Mutating a nanobody against an Eggerthellaceae cupin protein

The surface this nanobody covers takes in a short helix, parts of several strands, nearby loops and the target's C-terminal tail. The target is a cupin type-2 domain-containing protein from Eggerthellaceae, possibly just one domain of it. Every structure and binding outcome here is computed, and none is measured.

Target: MPVYKNRETQRVEKVNGGEGFMIRDRLLSEEKIAEVGGKCTYISQITVEPASSLGIHKHEGECELYFVTSGKALYTENDVEYEVVPGDAMLCESGSTHGIKNASDTEPLTFVAVIMQDPE

Starting nanobody: QVQLQESGGGLVQAGGSLRLSCAASGNTSGLIRMGWYRQAPGKEREFVAAILINGGASYADSVKGRFTISRDNAKNTVYLQMNSLKPEDTAVYYCASSHNDYWGQGTQVTVSS

Computed backbone of the complex, before any changes:
Amino acid sequence: MPVYKNRETQRVEKVNGGEGFMIRDRLLSEEKIAEVGGKCTYISQITVEPASSLGIHKHEGECELYFVTSGKALYTENDVEYEVVPGDAMLCESGSTHGIKNASDTEPLTFVAVIMQDPE
Amino acid sequence: QVQLQESGGGLVQAGGSLRLSCAASGNTSGLIRMGWYRQAPGKEREFVAAILINGGASYADSVKGRFTISRDNAKNTVYLQMNSLKPEDTAVYYCASSHNDYWGQGTQVTVSS
């Protein structure tokens, strides 16, 4: 069946040394990624709970795209902070660091995350 | 949970070769991307190479043409063939798995002139 409904989620604390919790909703399972992903190694919808964050981390040999779907956030890349809103997309390229903080104490932040390996 | 164990490090003269191995055990079904990183004394860890479960590889510019990453999915093992070694390749080499969730203990590579 080509429509993936009722996916299992994971609630994870202090991701990348951040605060609070995120909910990971893998849009494709690890098994499906292994089968069809090609250079895509990860694709999830992420919910960052109120007052929570994903800590600063570095990508190497790969890049990560975030696409914000709801809420508001403070996005940091290479120590520069940006306010981001639904419809914004951010690409952290190989060699850069990034993290994202839910800017709300009451509303969840959601975005899609995609990780892709760099070309050879 | 996954355990990674490196082997194959040692002392070699400049221009020589070494082959590193990284054996993965535990729940290995989701090891989409495996890679090698290295850390020289007083330096930050740097990326060396990564290989996808489908065989696609990516390399740091400093090792392209000299190092080759490969994997044997049946053995859950990743290899790093290091040729034309230089003193600046001296480092502890670490194996890491998908999104760096798991790391090995490291193996020392020392390249003498």
């Amino acid at each position: 069946m080509p429509v993936y409904k009722n996916r299992e989620t994971q609630r994870v604390e202090k991701v990348n040394g951040g605060e609070g919790f995120m909910i990971r909703d893998r849009l494709l399972s690890e098994e499906k990624i292994a089968e069809v992903g090609g250079k895509c190694t990860y694709i999830s919808q992420i919910t960052v709970e109120p007052a929570s964050s994903l800590g600063i981390h570095k990508h190497e040999g790969e890049c990560e795209l975030y696409f914000v779907t709801s809420g508001k956030a403070l996005y940091t890349e290479n120590d520069v902070e940006y306010e981001v809103v639904p419809g914004d997309a951010m690409l952290c390229e190989s060699g850069s660091t990034h993290g994202i903080k839910n800017a709300s104490d009451t509303e969840p932040l959601t975005f899609v995350a995609v990780i892709m390996q760099d070309p050879e | 949970q996954v355990q990674l164990q490196e082997s194959g490090g040692g002392l070699v003269q400049a221009g020589g070769s070494l082959r590193l191995s990284c054996a993965a055990s535990g729940n290995t079904s989701g090891l989409i991307r495996m890679g090698w990183y290295r850390q020289a004394p007083g330096k930050e860890r740097e990326f060396v190479a990564a290989i996808l479960i489908n065989g696609g590889a990516s390399y740091a510019d400093s090792v392209k043409g000299r190092f080759t990453i490969s994997r044997d999915n049946a053995k859950n093992t990743v290899y790093l063939q290091m040729n034309s070694l230089k003193p600046e390749d001296t480092a502890v080499y670490y194996c890491a798995s998908s999104h760096n969730d798991y790391w090995g203990q490291g193996t020392q590579v020392t390249v003498s002139s």

Numbering is sequential along each chain and follows no antibody scheme. All mutations are in the binder, and each mutant is compared with the template, meaning the best design so far.

1. G56Y replaces a CDR2 glycine whose backbone hydrogen-bonds to target Q117. Per the model, binding drops relative to the template, which stays as it is. The mutant has no reliable docked position, so its contacts can't be read. A bulky aromatic ring may simply be a poor fit here.

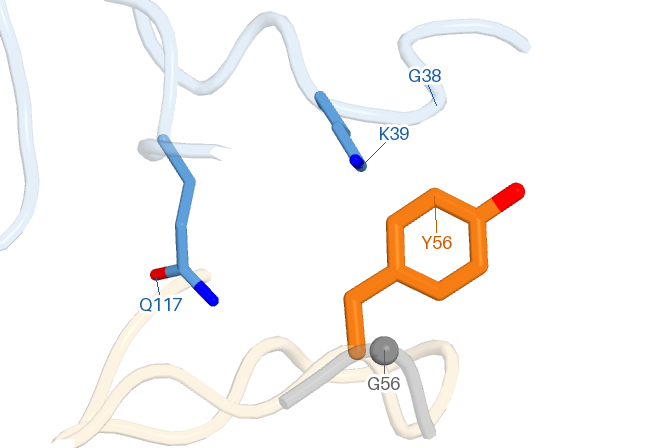
G56Y near target G38, K39 and Q117, with the old side chain gray, the new one orange and target residues blue. These views use one predicted model apiece and draw its polar contacts as dashes; the text follows the consensus of the predictions, so the two can differ.

2. A50M/Y59W changes two CDR2 residues that only graze the target, A50 at Q117 and Y59 at E120. The pair produces much looser predicted binding and is dropped. The model can't place this mutant with confidence. Both side chains grow, so crowding is plausible, but either could be responsible.

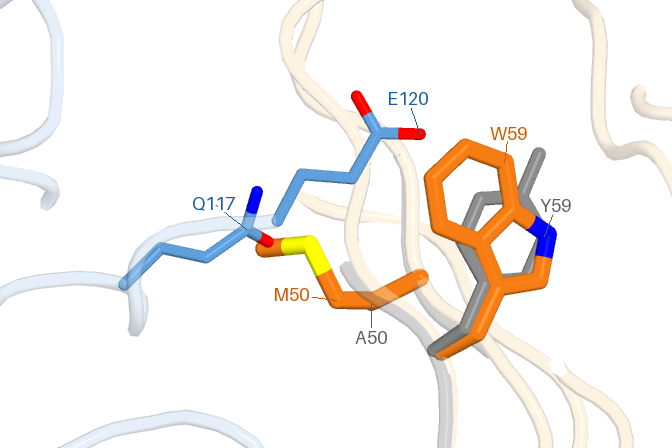
A50M/Y59W laid onto the template's pose, with target Q117 and E120.

3. I32T alters a CDR1 residue that rests against target I33, A34 and T41. It leaves the binder far less sticky in the prediction, so I32 stays. No dependable pose emerges. Threonine is smaller and more polar than isoleucine, and probably covers this largely nonpolar patch poorly.

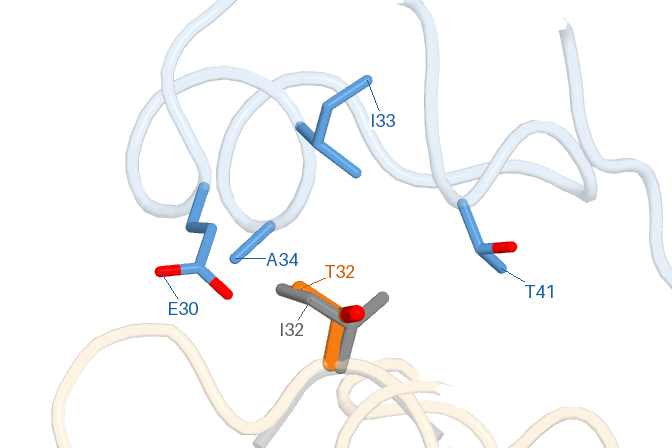
I32T with target E30, I33, A34 and T41.

4. R33Y/A57R pairs a CDR1 mutation with one in CDR2. R33 lies against target T41, forms a salt bridge with E62, and hydrogen-bonds to Q117 and the backbones of E60 and G61, while A57 just brushes Q117 and E120. Modelled binding falls sharply, and the template is unchanged. The mutant's placement is uncertain. I suspect R33Y, since tyrosine can't reproduce arginine's charge or its several hydrogen bonds, but this pair alone can't settle that.

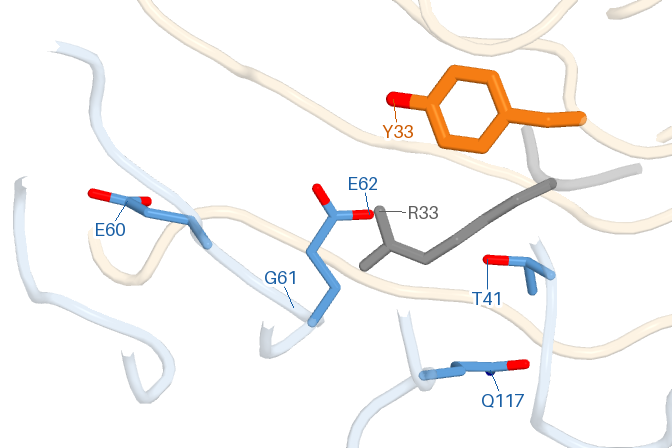
R33Y with target T41, E60, G61, E62 and Q117.

5. G30A/I51P changes G30 in CDR1, which skims target E30, and I51 in CDR2, which skims Q117. Compared with the template, it gives far weaker predicted binding and is discarded. There is no trustworthy pose to inspect. Proline removes a backbone NH and restricts the chain, so it could distort the start of CDR2, though its effect isn't separated from that of G30A.

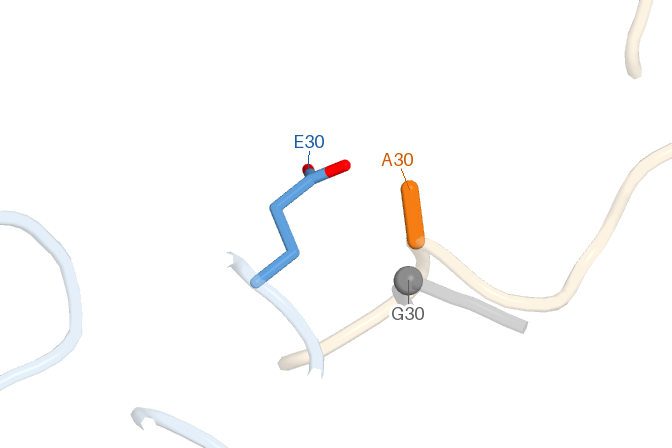
G30A laid onto the template's pose, with target E30.

6. A50G removes the methyl group from a residue in marginal contact with target Q117. The model makes the binder less sticky, so A50 is retained. The docking is again uncertain, and so faint a contact doesn't explain the loss. Alanine may help hold the base of CDR2 in shape.

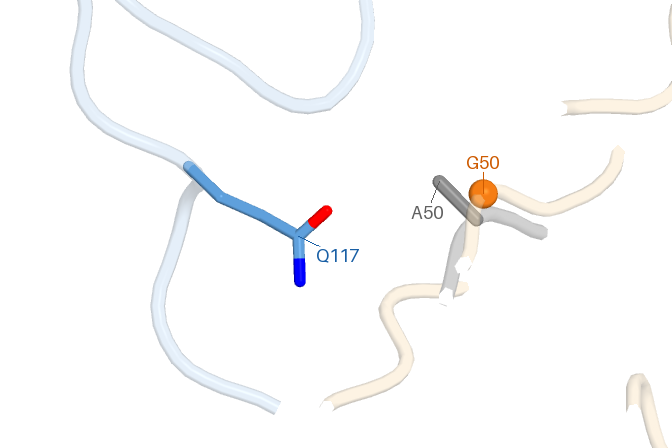
A50G with target Q117.

7. G30H/G56E replaces two glycines, one barely reaching target E30 and the other bonded through its backbone to Q117. Predicted binding moves up, and this mutant becomes the template. H30 lies against E30 and E31 on the target helix. E56 keeps the Q117 bond and adds packing and a salt bridge with target K39, while binder L52 picks up target T41. Either mutation could drive the gain. Position 56 evidently can take a side chain, and a flexible acid seems to suit the neighboring lysine better than tyrosine does.

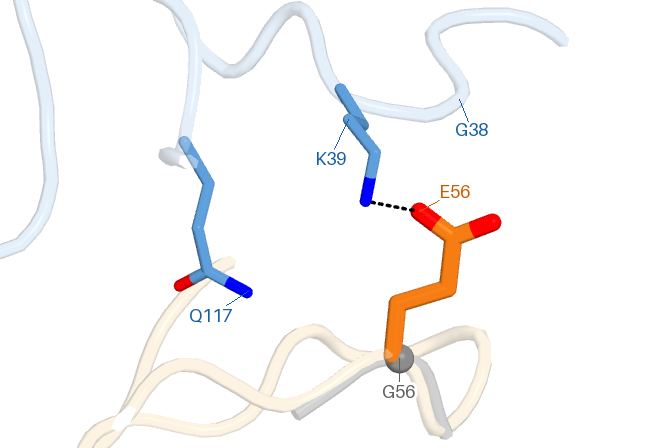
G56E with target G38, K39 and Q117.

8. I53V shortens a CDR2 side chain that sits on target A34. It produces about the same computed binding as the template, which keeps I53. Valine still reaches A34, so isoleucine's extra carbon apparently adds little.

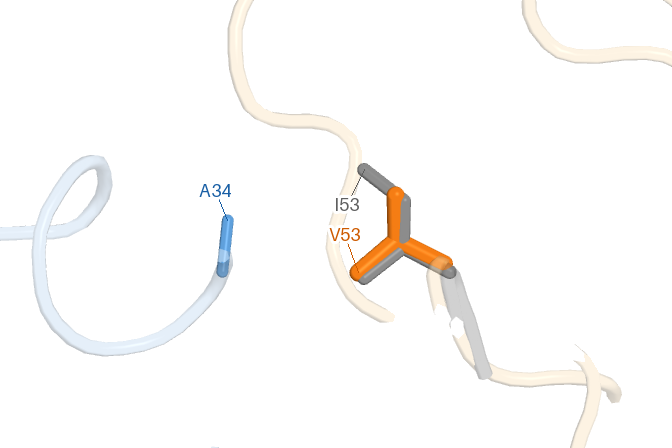
I53V with target A34.

9. H99E changes a CDR3 residue lying against target Y42 and I115. The binder comes out less sticky in the model, and H99 stays. Glutamate holds on to Y42 but loses I115. A ring probably covers these hydrophobic side chains better than a carboxylate, which is costly to strip of water.

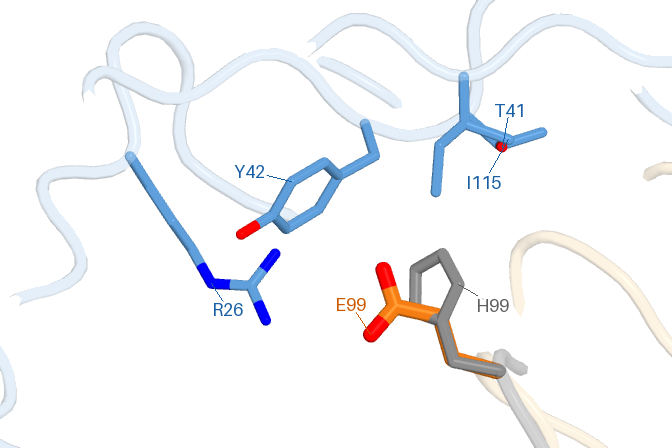
H99E with target R26, T41, Y42 and I115.

10. A57R, now on its own, replaces an alanine in glancing contact with the target's tail from Q117 to E120. Per the model, binding rises, and R57 joins the template. It packs against E120 and forms a salt bridge with it, and their backbones also share a hydrogen bond. A long, positive side chain appears well matched to this acidic tail. That points to R33Y as the problem in mutant 4, although the template was different then.

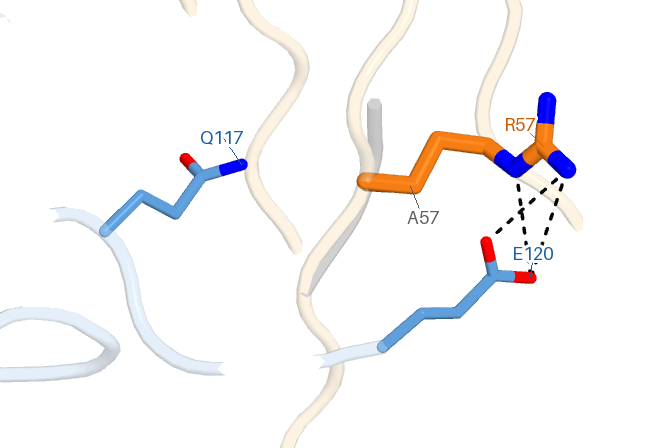
A57R with target Q117 and E120.

11. I51L/I53V makes two conservative CDR2 swaps, at I51, which hardly contacts target Q117, and I53, which rests on A34. The result is much looser predicted binding, so neither is kept. The model finds no convincing pose. Since I53V alone was neutral on an earlier template, I51L is the likelier cause. The contacts don't say why, but isoleucine's branching near the backbone may support the loop.

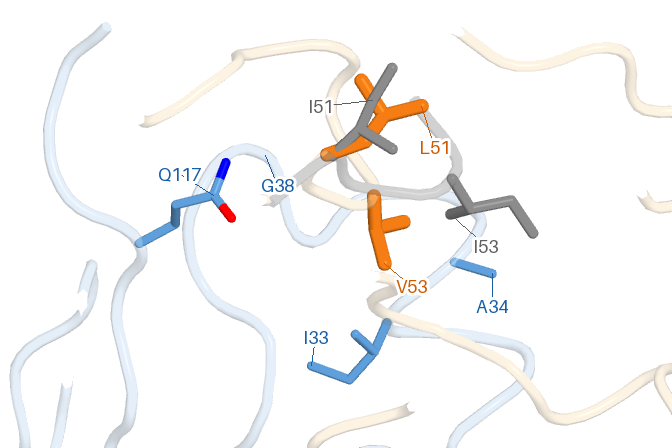
I51L/I53V laid onto the template's pose, with target I33, A34, G38 and Q117.

12. S58T adds a methyl group to a CDR2 serine that touches target Q117. This makes the binder stickier in the prediction and is carried forward. T58 contacts target G61, Q117 and D118 and hydrogen-bonds to the backbone of P119. Threonine likely fills the space between that loop and the tail better while still offering a hydroxyl.

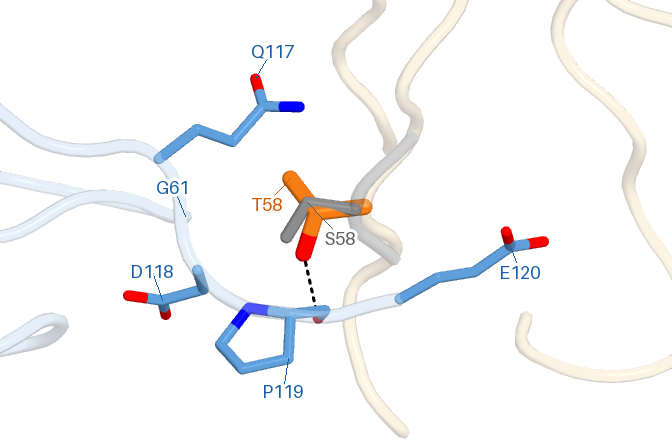
S58T with target G61, Q117, D118, P119 and E120.

13. Y59F/N100K changes Y59 in CDR2, which now leans on target E120, and N100 in CDR3, which has no consistent target contact. Modelled binding goes up, and both mutations enter the template. F59 still meets E120, and K100 forms a salt bridge with target E60, though binder F47 loses its backbone hydrogen bond to E60. The new charge pair is an appealing explanation, but neither mutation is tested alone.

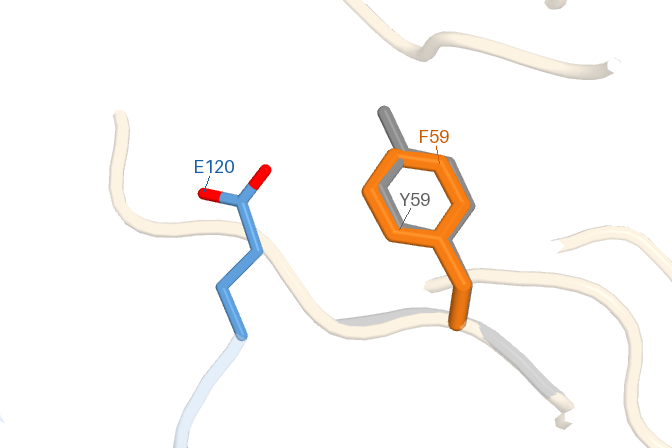
Y59F with target E120.

14. E56Q/T58N swaps two CDR2 residues for amides. E56 has the salt bridge to target K39 and the backbone bond to Q117, and T58 touches G61, Q117 and D118 and bonds to P119. The pair yields weaker predicted binding than the template and is set aside. Q56 keeps the Q117 bond but offers K39 only a hydrogen bond. N58 still touches Q117 and bonds to the G61 and D118 backbones in place of P119. Binder L52 and R57 also lose their packing on K39 and E120, respectively. The new hydrogen bonds probably can't make up for the lost charge pair and packing.

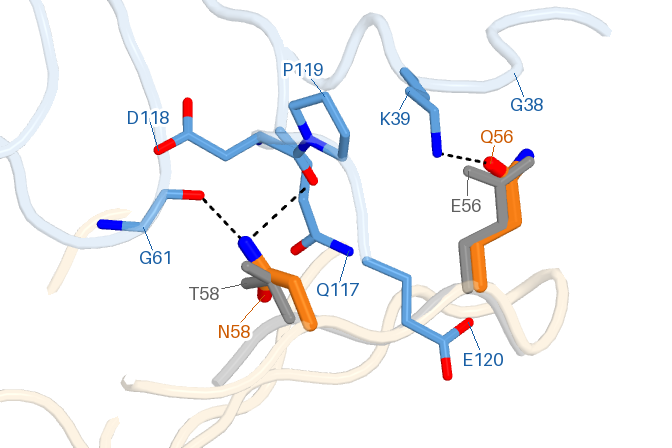
E56Q/T58N with target G38, K39, G61 and Q117 through E120.

15. A50H/R57K changes A50, at the edge of target Q117, and R57, which packs and pairs with E120. In the model the binder becomes far less sticky, so the template stands. K57 touches E120 without the salt bridge. H50 presses on target G61, while binder R33 loses its bonds to the E60 and G61 backbones and its packing on E62. Histidine may be crowding R33 out, though the lysine could share the blame.

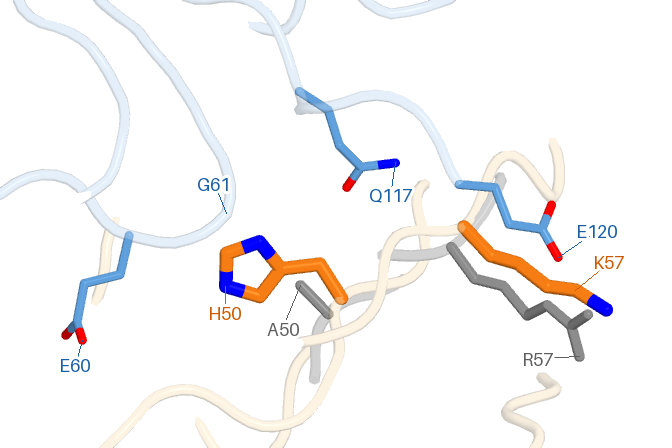
A50H/R57K with target E60, G61, Q117 and E120.

16. N54D/F59V alters two CDR2 residues: N54 hydrogen-bonds to the backbone of target G38, and F59 lies against E120. Computed binding drops steeply, and the mutant is not adopted. D54 keeps the G38 bond, but V59 has no lasting target contact, and binder E56 stops packing on K39. Valine may be too short to reach the tail, and a new negative charge near E56 could also be unsettling the loop.

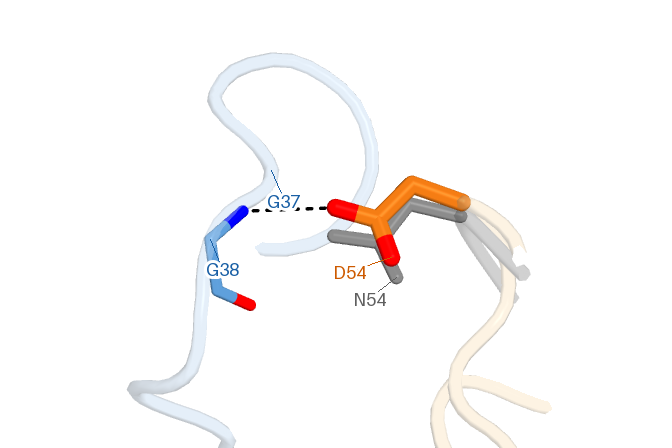
N54D with target G37 and G38.

The best design overall is mutant 13, carrying G30H/G56E/A57R/S58T/Y59F/N100K. It is predicted to bind far better than the starting nanobody, and its interface is modelled with confidence.

Final nanobody: QVQLQESGGGLVQAGGSLRLSCAASGNTSHLIRMGWYRQAPGKEREFVAAILINGERTFADSVKGRFTISRDNAKNTVYLQMNSLKPEDTAVYYCASSHKDYWGQGTQVTVSS

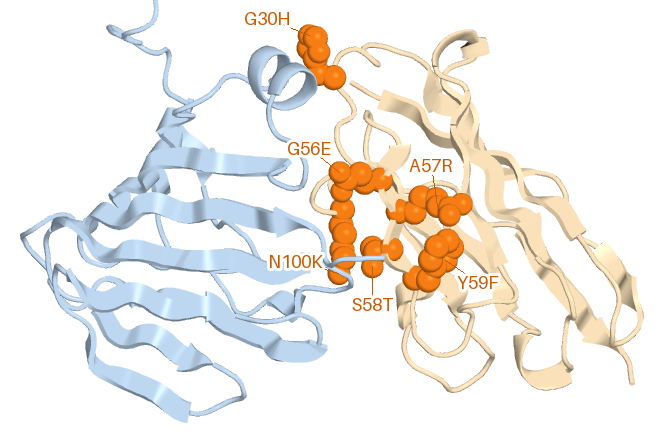
The whole final complex, with the target pale blue, the binder pale orange and side chains that differ from the start as orange spheres.

For this target, the predictions favor matched charges around a few nonpolar contacts. Binder R33, R57 and K100 pair with target E62, E120 and E60, and binder E56 pairs with target K39. R33 also hydrogen-bonds to Q117 and the E60/G61 backbone, so it looks central.

For packing, they favor isoleucine at binder position 32 against the helix, isoleucine or valine at 53, threonine at 58, an aromatic ring at 59, and histidine over glutamate at 99, facing target Y42 and I115. Binder H30, Y37, F47, L52 and N54 complete the interface. The case for H30, E56, F59 and K100 rests on paired mutations, so their individual shares are uncertain.

The predictions argue against a small polar residue at 32, tyrosine at 56, and giving up the salt bridges from 33, 56 or 57. They also favor leaving A50 and I51 alone: both have little target contact, yet every mutant that changes either is predicted to bind worse.